Side-chain replacements in a minibinder against a bacterial monooxygenase

The target was a protein from Alphaproteobacteria annotated as an antibiotic biosynthesis monooxygenase. The site lay on its β-strands and neighbouring loops, and the binder was a helical protein of 64 residues. All structures and changes in binding were computed, and none was checked by experiment.

Target sequence: MADDRGPVLILIEYRIAQRDRAAFLSALERLSHARRRDGAYSWGVTEDAADPEIIVEWFMVESWAEHLRQHRRVSHADADVQGEVRRFHLSDDGPTVRHFLAVHARHGQTDR

Starting binder: MSEEEKKLQKRARSLALAIAEHMFKTGTAEKFVPGAKTLEELVGVLESQFMPSFLEEYEKEKKQ

Predicted structure:
Amino acid sequence: MADDRGPVLILIEYRIAQRDRAAFLSALERLSHARRRDGAYSWGVTEDAADPEIIVEWFMVESWAEHLRQHRRVSHADADVQGEVRRFHLSDDGPTVRHFLAVHARHGQTDR
Amino acid sequence: MSEEEKKLQKRARSLALAIAEHMFKTGTAEKFVPGAKTLEELVGVLESQFMPSFLEEYEKEKKQ
């Protein structure tokens, strides 16, 4: 059995030209349906107030292992939307993805 | 703290605030930060997690 530690907060930072903002957000909204099918919850988008080209998509998944298992079942349509979203990003390196596991406390961990 | 680090901290705090508010609204705050009882506590924890990653990315961009 895979280790199901979680929840995991996922942050994906994009740099998007302002002229593309509306089209990007529309594509990202469509991608959100695939992410929710893959187990994402608490999904949101935040625009950086200091740098309007920076847009952060964020969501939680119950565990990292479950996220990986569901990700492997991506349909062709979902892959097309993901590709569309990525092509807006202004760097060949792709968007910056960060993962944060639920905070360890002496009495609290992810299984509660 | 340098002026650029202060700017990154403000960005991290703004993002942490948006996420923390959503976590309380959706009932997921306790699962992610056990024992956080206030928005301010949750924002502080999230900000402290985000800052090292933001600083690392800034340093990478500056060198390229």
């Amino acid at each position: 059995m895979a280790d199901d530690r979680g929840p995991v907060l996922i942050l994906i930072e994009y740099r998007i030209a302002q002229r593309d903002r509306a089209a990007f957000l529309s594509a990202l909204e469509r991608l959100s349906h695939a992410r929710r099918r893959d187990g994402a919850y608490s999904w949101g988008v935040t625009e950086d107030a200091a740098d309007p080209e920076i847009i952060v998509e964020w969501f939680m998944v119950e565990s990292w292992a479950e996220h990986l298992r569901q990700h492997r079942r991506v349909s062709h349509a979902d892959a097309d939307v993901q590709g569309e979203v990525r092509r807006f990003h202004l760097s060949d390196d792709g968007p910056t993805v960060r993962h944060f596991l639920a905070v360890h406390a002496r009495h609290g961990q992810t299984d509660r | 703290m340098s002026e650029e680090e202060k700017k990154l901290q403000k960005r991290a705090r703004s993002l942490a605030l948006a996420i923390a508010e959503h976590m309380f609204k959706t009932g997921t705050a306790e699962k992610f930060v056990p024992g956080a009882k206030t928005l301010e506590e949750l924002v502080g924890v999230l900000e402290s997690q985000f800052m090292p990653s933001f600083l690392e990315e800034y340093e990478k961009e500056k060198k390229q």

The first variant, Gln49Glu/Phe50Trp, altered the binder's third helix, where Gln49 lay against target Phe100 and Phe50 against Leu9, Leu11 and Phe100. It was predicted to lose affinity. Glu49 touched Val103 instead and Trp50 no longer reached Leu11, suggesting a poorer fit to this hydrophobic patch.

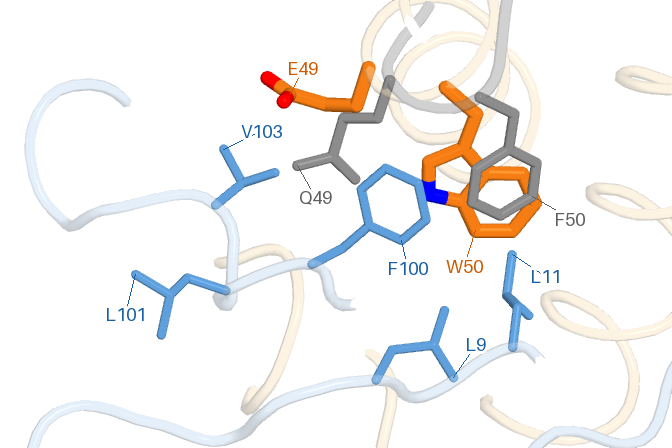
Gln49Glu/Phe50Trp near target Leu9, Leu11, Phe100 and Val103, with old side chains gray, new ones orange and target residues blue. Each close-up shows one of several predicted models, with close polar atoms joined by dashes; the discussion ignores those that don't recur across predictions.

Phe32Trp/Phe50His replaced Phe50 together with Phe32 of the second helix, which nestled among target Leu9, Met60, Phe100, Leu101 and Ala102 and formed a backbone hydrogen bond with Val103. Computed affinity was far lower than at the start. No reliable bound structure emerged, although crowding by tryptophan or the polarity of histidine could have been responsible.

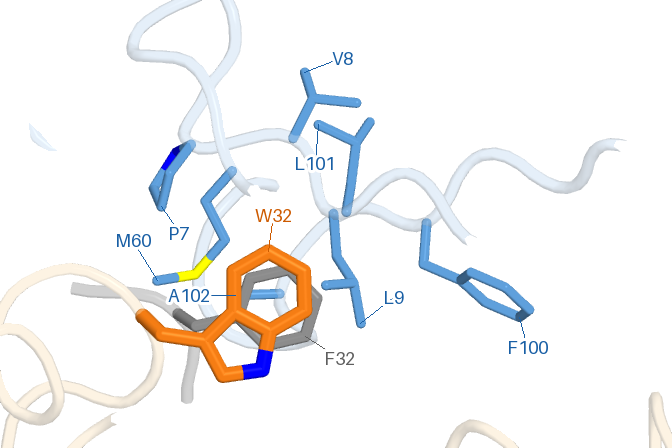
Phe32Trp with target Leu9, Met60 and Phe100.

In His22Asn/Phe54Tyr, the outgoing histidine of the first helix had touched target Ser42 and Trp58, and the phenylalanine had rested on Arg98. With these replacements, the target was predicted to be engaged better. Both new residues kept the same partners, and binder Arg11 gained contact with Ile54. A compact amide may suit the polar Ser42, and tyrosine adds a hydroxyl beside a charged group, but their contributions could not be separated. This became the best design so far.

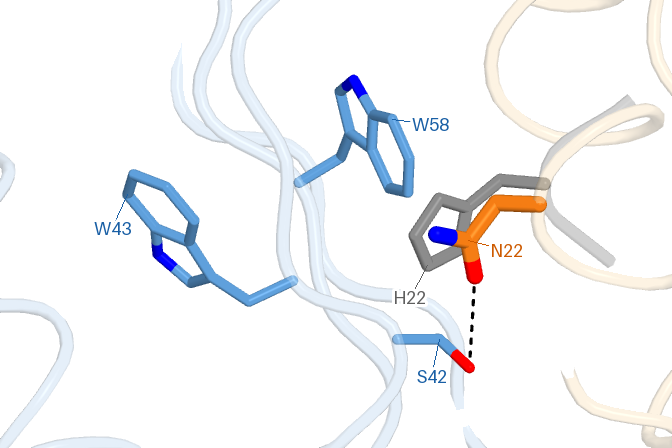
His22Asn beside target Ser42, Trp43 and Trp58.

Phe50Val/Ser53Arg changed Phe50 along with Ser53, which hydrogen-bonded to target Arg98 and touched Phe100. The variant was modelled as binding much less strongly than the best design so far. Val50 lost both leucines, Arg53 lost the hydrogen bond, and binder Leu15 left Leu11 and Thr46. Valine was probably too short, and arginine may have been repelled by Arg98.

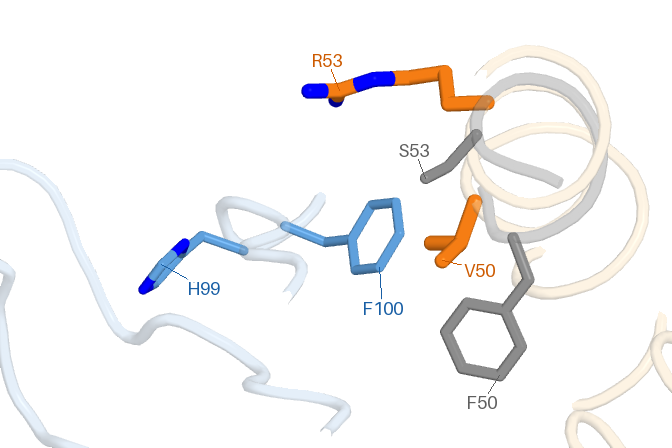
Phe50Val/Ser53Arg near target His99 and Phe100, with the old binder superimposed on the new pose.

Asn22Leu/Glu57Leu replaced the asparagine at target Ser42 and Trp58 and a glutamate that grazed Thr96 and Arg98. In silico, the pair lowered affinity sharply. The binder could not be placed with confidence, perhaps because leucine offers nothing to either polar surrounding.

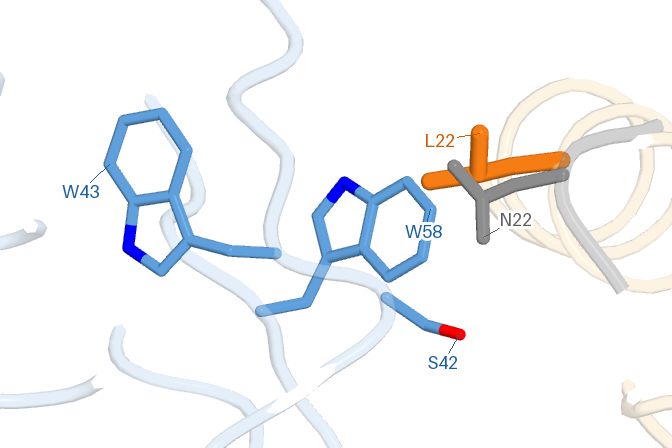
Asn22Leu beside target Ser42, Trp43 and Trp58.

Leu15Gln/Ile19Tyr altered the first helix, where Leu15 met target Leu11, Thr46 and Val56, and Ile19 met Leu9 and Trp58. The variant lost much of its predicted affinity and gave no dependable model of the complex. A polar amide and a bulky ring were plausibly poor substitutes on this largely nonpolar surface.

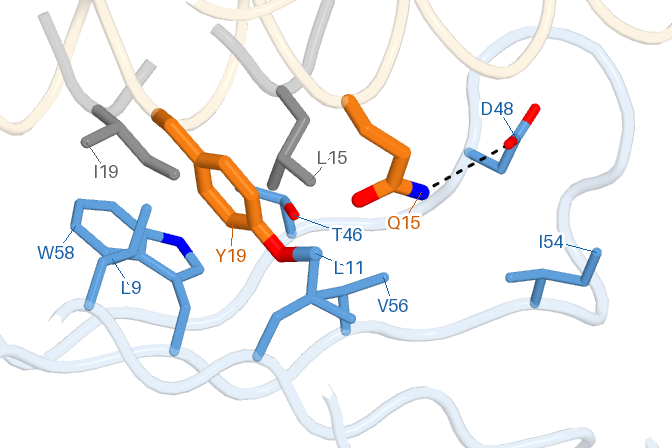
Leu15Gln/Ile19Tyr with target Leu9, Leu11, Val56 and Trp58.

Val33Leu/Tyr54Val changed a loop valine resting on target Val103 and the tyrosine on Arg98. Expected affinity was far below that of the best design so far. The binding pose was uncertain, so there were no contacts to explain the loss.

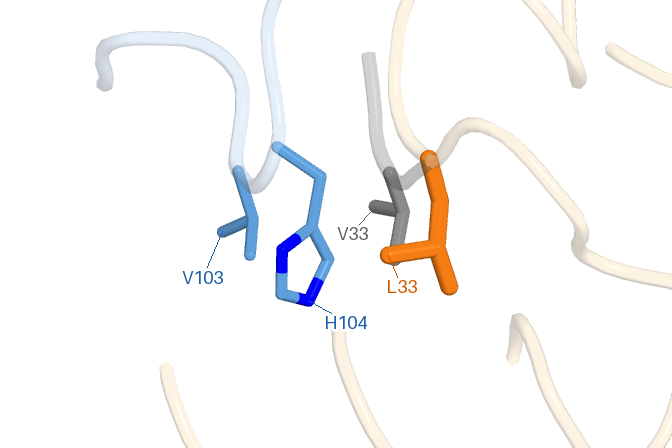
Val33Leu near target Val103 and His104.

Asn22His/Ser53Ala restored the original histidine at target Ser42 and Trp58 and removed the hydroxyl that bonded to Arg98. The target was engaged less well in the prediction. His22 kept both neighbours, but Ala53 touched only Phe100, and binder Arg11 left Ile54. The missing hydrogen bond was one likely cost.

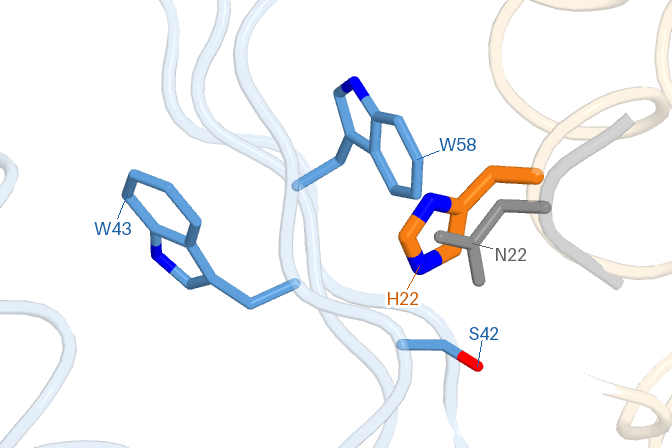
Asn22His beside target Ser42, Trp43 and Trp58.

Asn22Val/Val45Lys replaced the same asparagine and a third-helix valine that just brushed target Val103. The variant was predicted to bind less strongly. Val22 still touched Ser42 and Trp58, while Lys45 found no lasting partner. Valine's inability to hydrogen-bond through its side chain may have mattered.

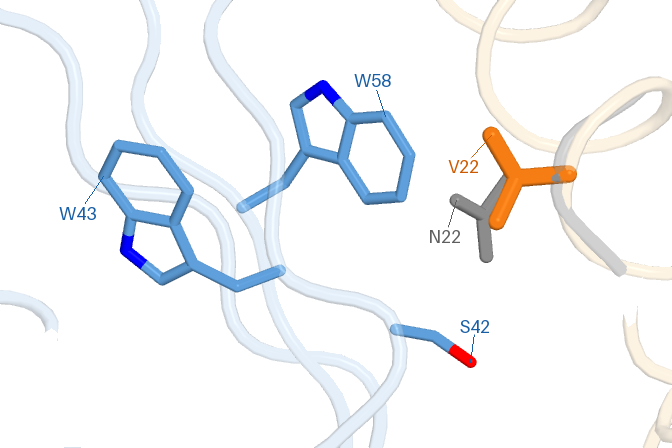
Asn22Val beside target Ser42, Trp43 and Trp58.

Glu3Lys/Thr26Asp involved two residues of the first helix: Glu3 made no regular contact with the target, and Thr26 hydrogen-bonded to Ser42. The calculation indicated that the pair should raise affinity. Lys3 remained free and Asp26 kept the bond. Binder Met23 gained Leu9, while Leu15 lost Leu11 and Thr46 and Arg11 lost Ile54. A carboxylate may accept the serine's hydrogen bond more strongly, though the contacts did not clearly explain the gain. Both replacements were carried forward.

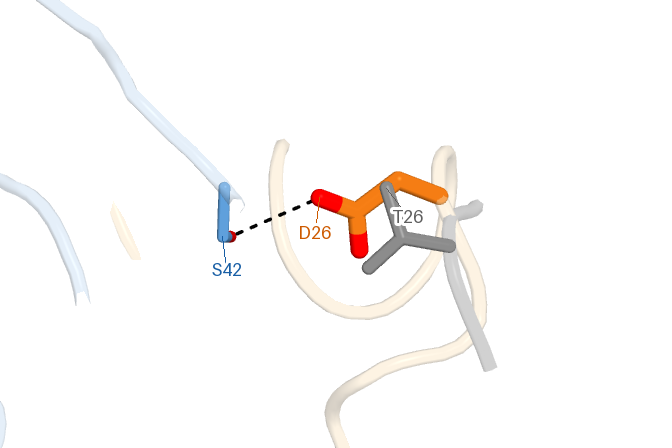
Thr26Asp beside target Ser42.

Met23His/Glu57Asp replaced the methionine on target Leu9 and shortened the glutamate near Thr96 and Arg98. The variant suffered a large loss of predicted affinity. His23 hydrogen-bonded to Ser42 and touched Met60, and Asp57 formed a salt bridge with Arg98. These polar gains apparently could not offset the loss of hydrophobic contact between position 23 and Leu9 and between binder Val33 and Val103.

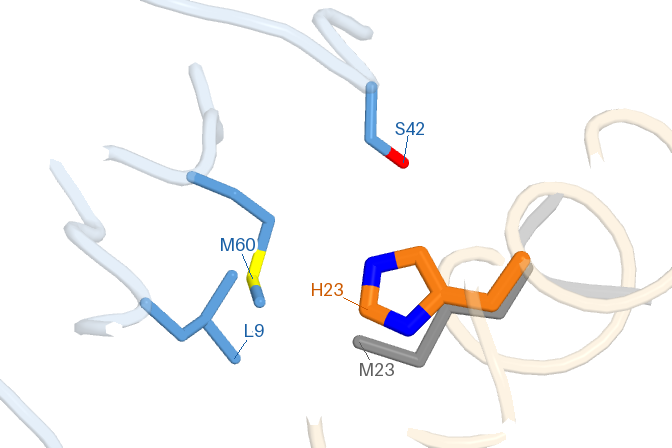
Met23His with target Leu9, Ser42 and Met60.

Ser14Leu/Tyr54Gln changed a serine at the edge of target Ala49 and the tyrosine on Arg98. Computed affinity was much lower than for the best design so far. Leu14 settled against Ala49, but Gln54 scarcely reached Arg98, and binder Gln49 lost a hydrogen bond to the Leu101 backbone. An aromatic face probably supports arginine better than a flexible amide does.

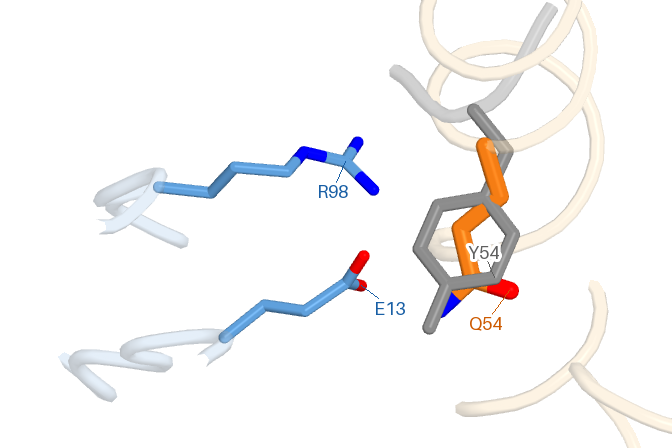
Tyr54Gln near target Glu13 and Arg98.

Ser14Asp/Leu15Gly replaced that serine and the adjacent leucine, which now rested on target Val56. The target was predicted to be engaged far more poorly, and no trustworthy pose was found. Glycine removes a hydrophobic side chain and tends to destabilize helices, while aspartate may have been unwelcome near target Asp48.

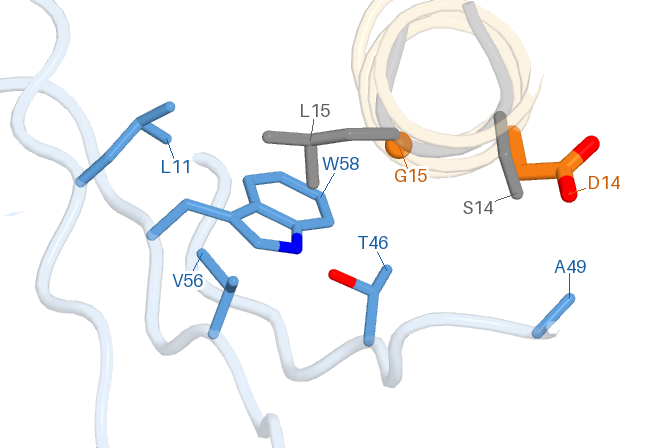
Ser14Asp/Leu15Gly with target Thr46, Ala49 and Val56.

Asn22His/Tyr54Leu replaced the asparagine, by now hydrogen-bonded to target Ser42 and lying on Trp58, and the tyrosine on Arg98. Binding was modelled as weaker. His22 touched Ser42 and Trp58 and bonded to the Trp43 backbone, and the first helix gained contacts with Leu11 and Met60, but Leu54 made only glancing contact with Arg98. This again suggested a preference for a ring at position 54, although histidine may have shared the cost.

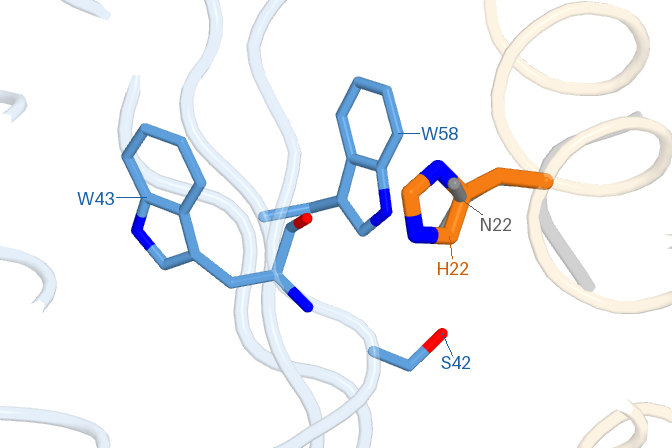
Asn22His with target Ser42, Trp43 and Trp58.

Asn22Asp/Pro34Phe changed the same asparagine and a loop proline that lightly touched target Val103. In silico, affinity fell steeply. Phe34 formed a backbone hydrogen bond with Val103 and lay against His104, but Asp22 kept only Trp58. The lost bond to Ser42, or a new negative charge one turn from binder Asp26, may have outweighed the loop contacts.

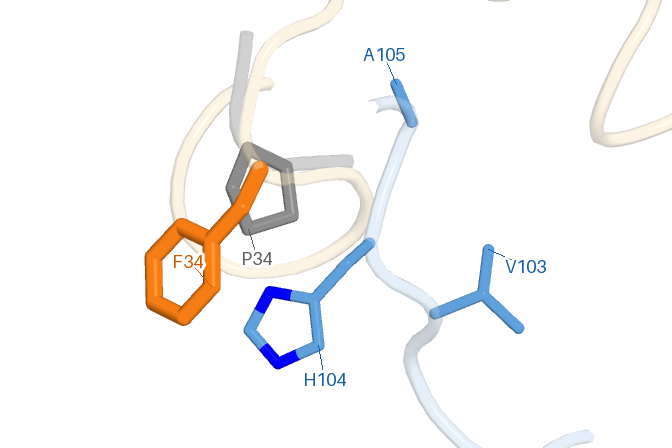
Pro34Phe near target Val103, His104 and Ala105.

Ile19Val/Phe50Tyr trimmed the residue on target Leu9 and Trp58 and added a hydroxyl to the ring on Leu9, Leu11 and Phe100. The variant was predicted to lose affinity. Both positions kept their partners, so the contacts explained little. Looser packing or a partly buried hydroxyl were possible causes.

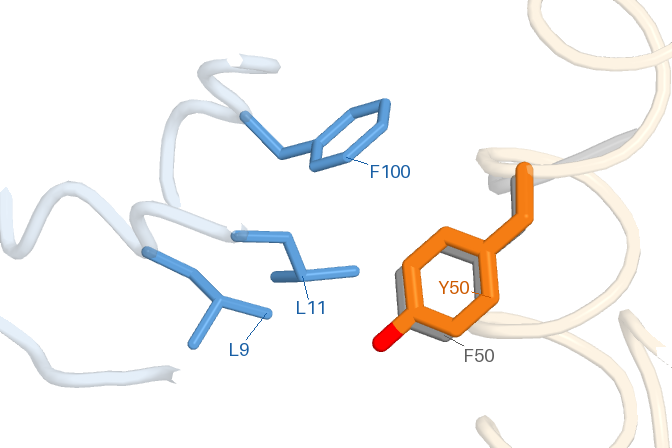
Phe50Tyr with target Leu9, Leu11 and Phe100.

Phe32Ala/Ser53Asp removed the ring enclosed by target Leu9, Met60 and Phe100 to Ala102, and replaced the serine bonded to Arg98. Expected affinity was lower than for the best design so far. Asp53 formed a salt bridge with Arg98, but Ala32 retained only Met60 and lost the backbone bond to Val103, while binder Ile19 and Met23 both left Leu9. The emptied hydrophobic pocket probably cost more than the salt bridge returned.

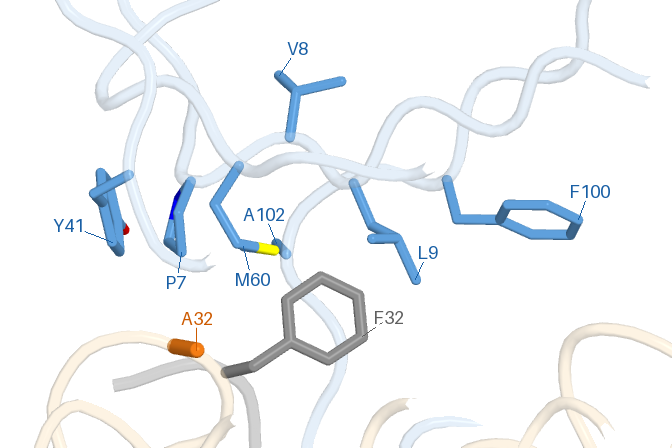
Phe32Ala with target Leu9, Met60, Phe100 and Ala102.

Pro34Lys/Ala36Val altered the loop, where Pro34 skimmed target Val103 and Ala36 had no consistent partner. With both in place, the target was engaged better in the model. Lys34 made backbone hydrogen bonds with Val103 and Ala105 and lay against His104, while Val36 stayed clear. Binder Met23 and Thr28 gained Met60, and Ser53 left Phe100. Replacing proline frees a backbone NH, which may have helped the two chains pair. Phe34 had also bonded to Val103, but in a variant carrying Asp22, so the value of lysine itself remained uncertain. Both replacements were kept.

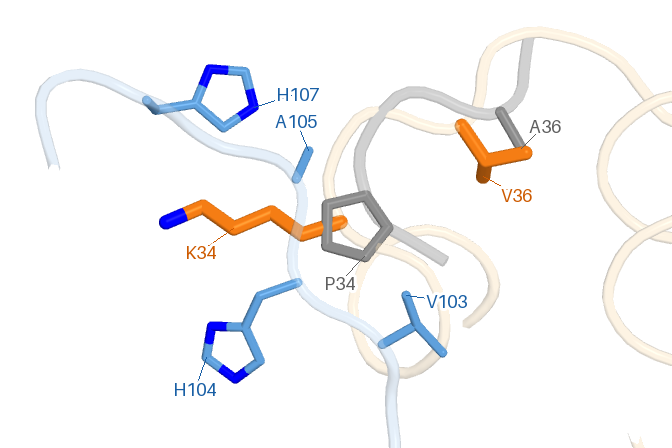
Pro34Lys/Ala36Val with target Val103, His104, Ala105 and His107.

The best design overall was therefore Glu3Lys/His22Asn/Thr26Asp/Pro34Lys/Ala36Val/Phe54Tyr. It was predicted to bind far better than the starting design, with a confidently modelled interface.

Final binder: MSKEEKKLQKRARSLALAIAENMFKDGTAEKFVKGVKTLEELVGVLESQFMPSYLEEYEKEKKQ

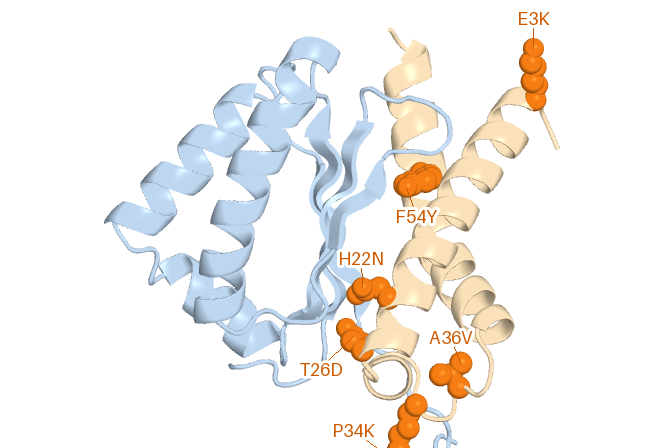
The final complex, with the target pale blue, the binder pale orange and side chains that differ from the start shown as orange spheres.

Because replacements were made in pairs, the preferences at single positions remain inferences. The predictions favored a hydrophobic centre, with binder Leu15, Ile19, Met23, Phe32 and Phe50 covering target Leu9, Leu11, Val56, Trp58, Met60 and Phe100. Variants that made these side chains smaller, bulkier or more polar all fared worse.

Around that centre, the predictions favored Asn22 and Asp26 as hydrogen-bond partners for target Ser42, and a residue such as lysine at binder position 34 whose backbone could pair with Val103 and Ala105. Target Arg98 was best served by a small hydrogen-bonding residue at 53 and an aromatic ring at 54, with Glu57 supplying a salt bridge, as binder Arg11 did for target Glu13 and Asp48. The models argued against an aliphatic or acidic residue at 22, a positive charge at 53, and giving up hydrophobic packing in exchange for a new salt bridge.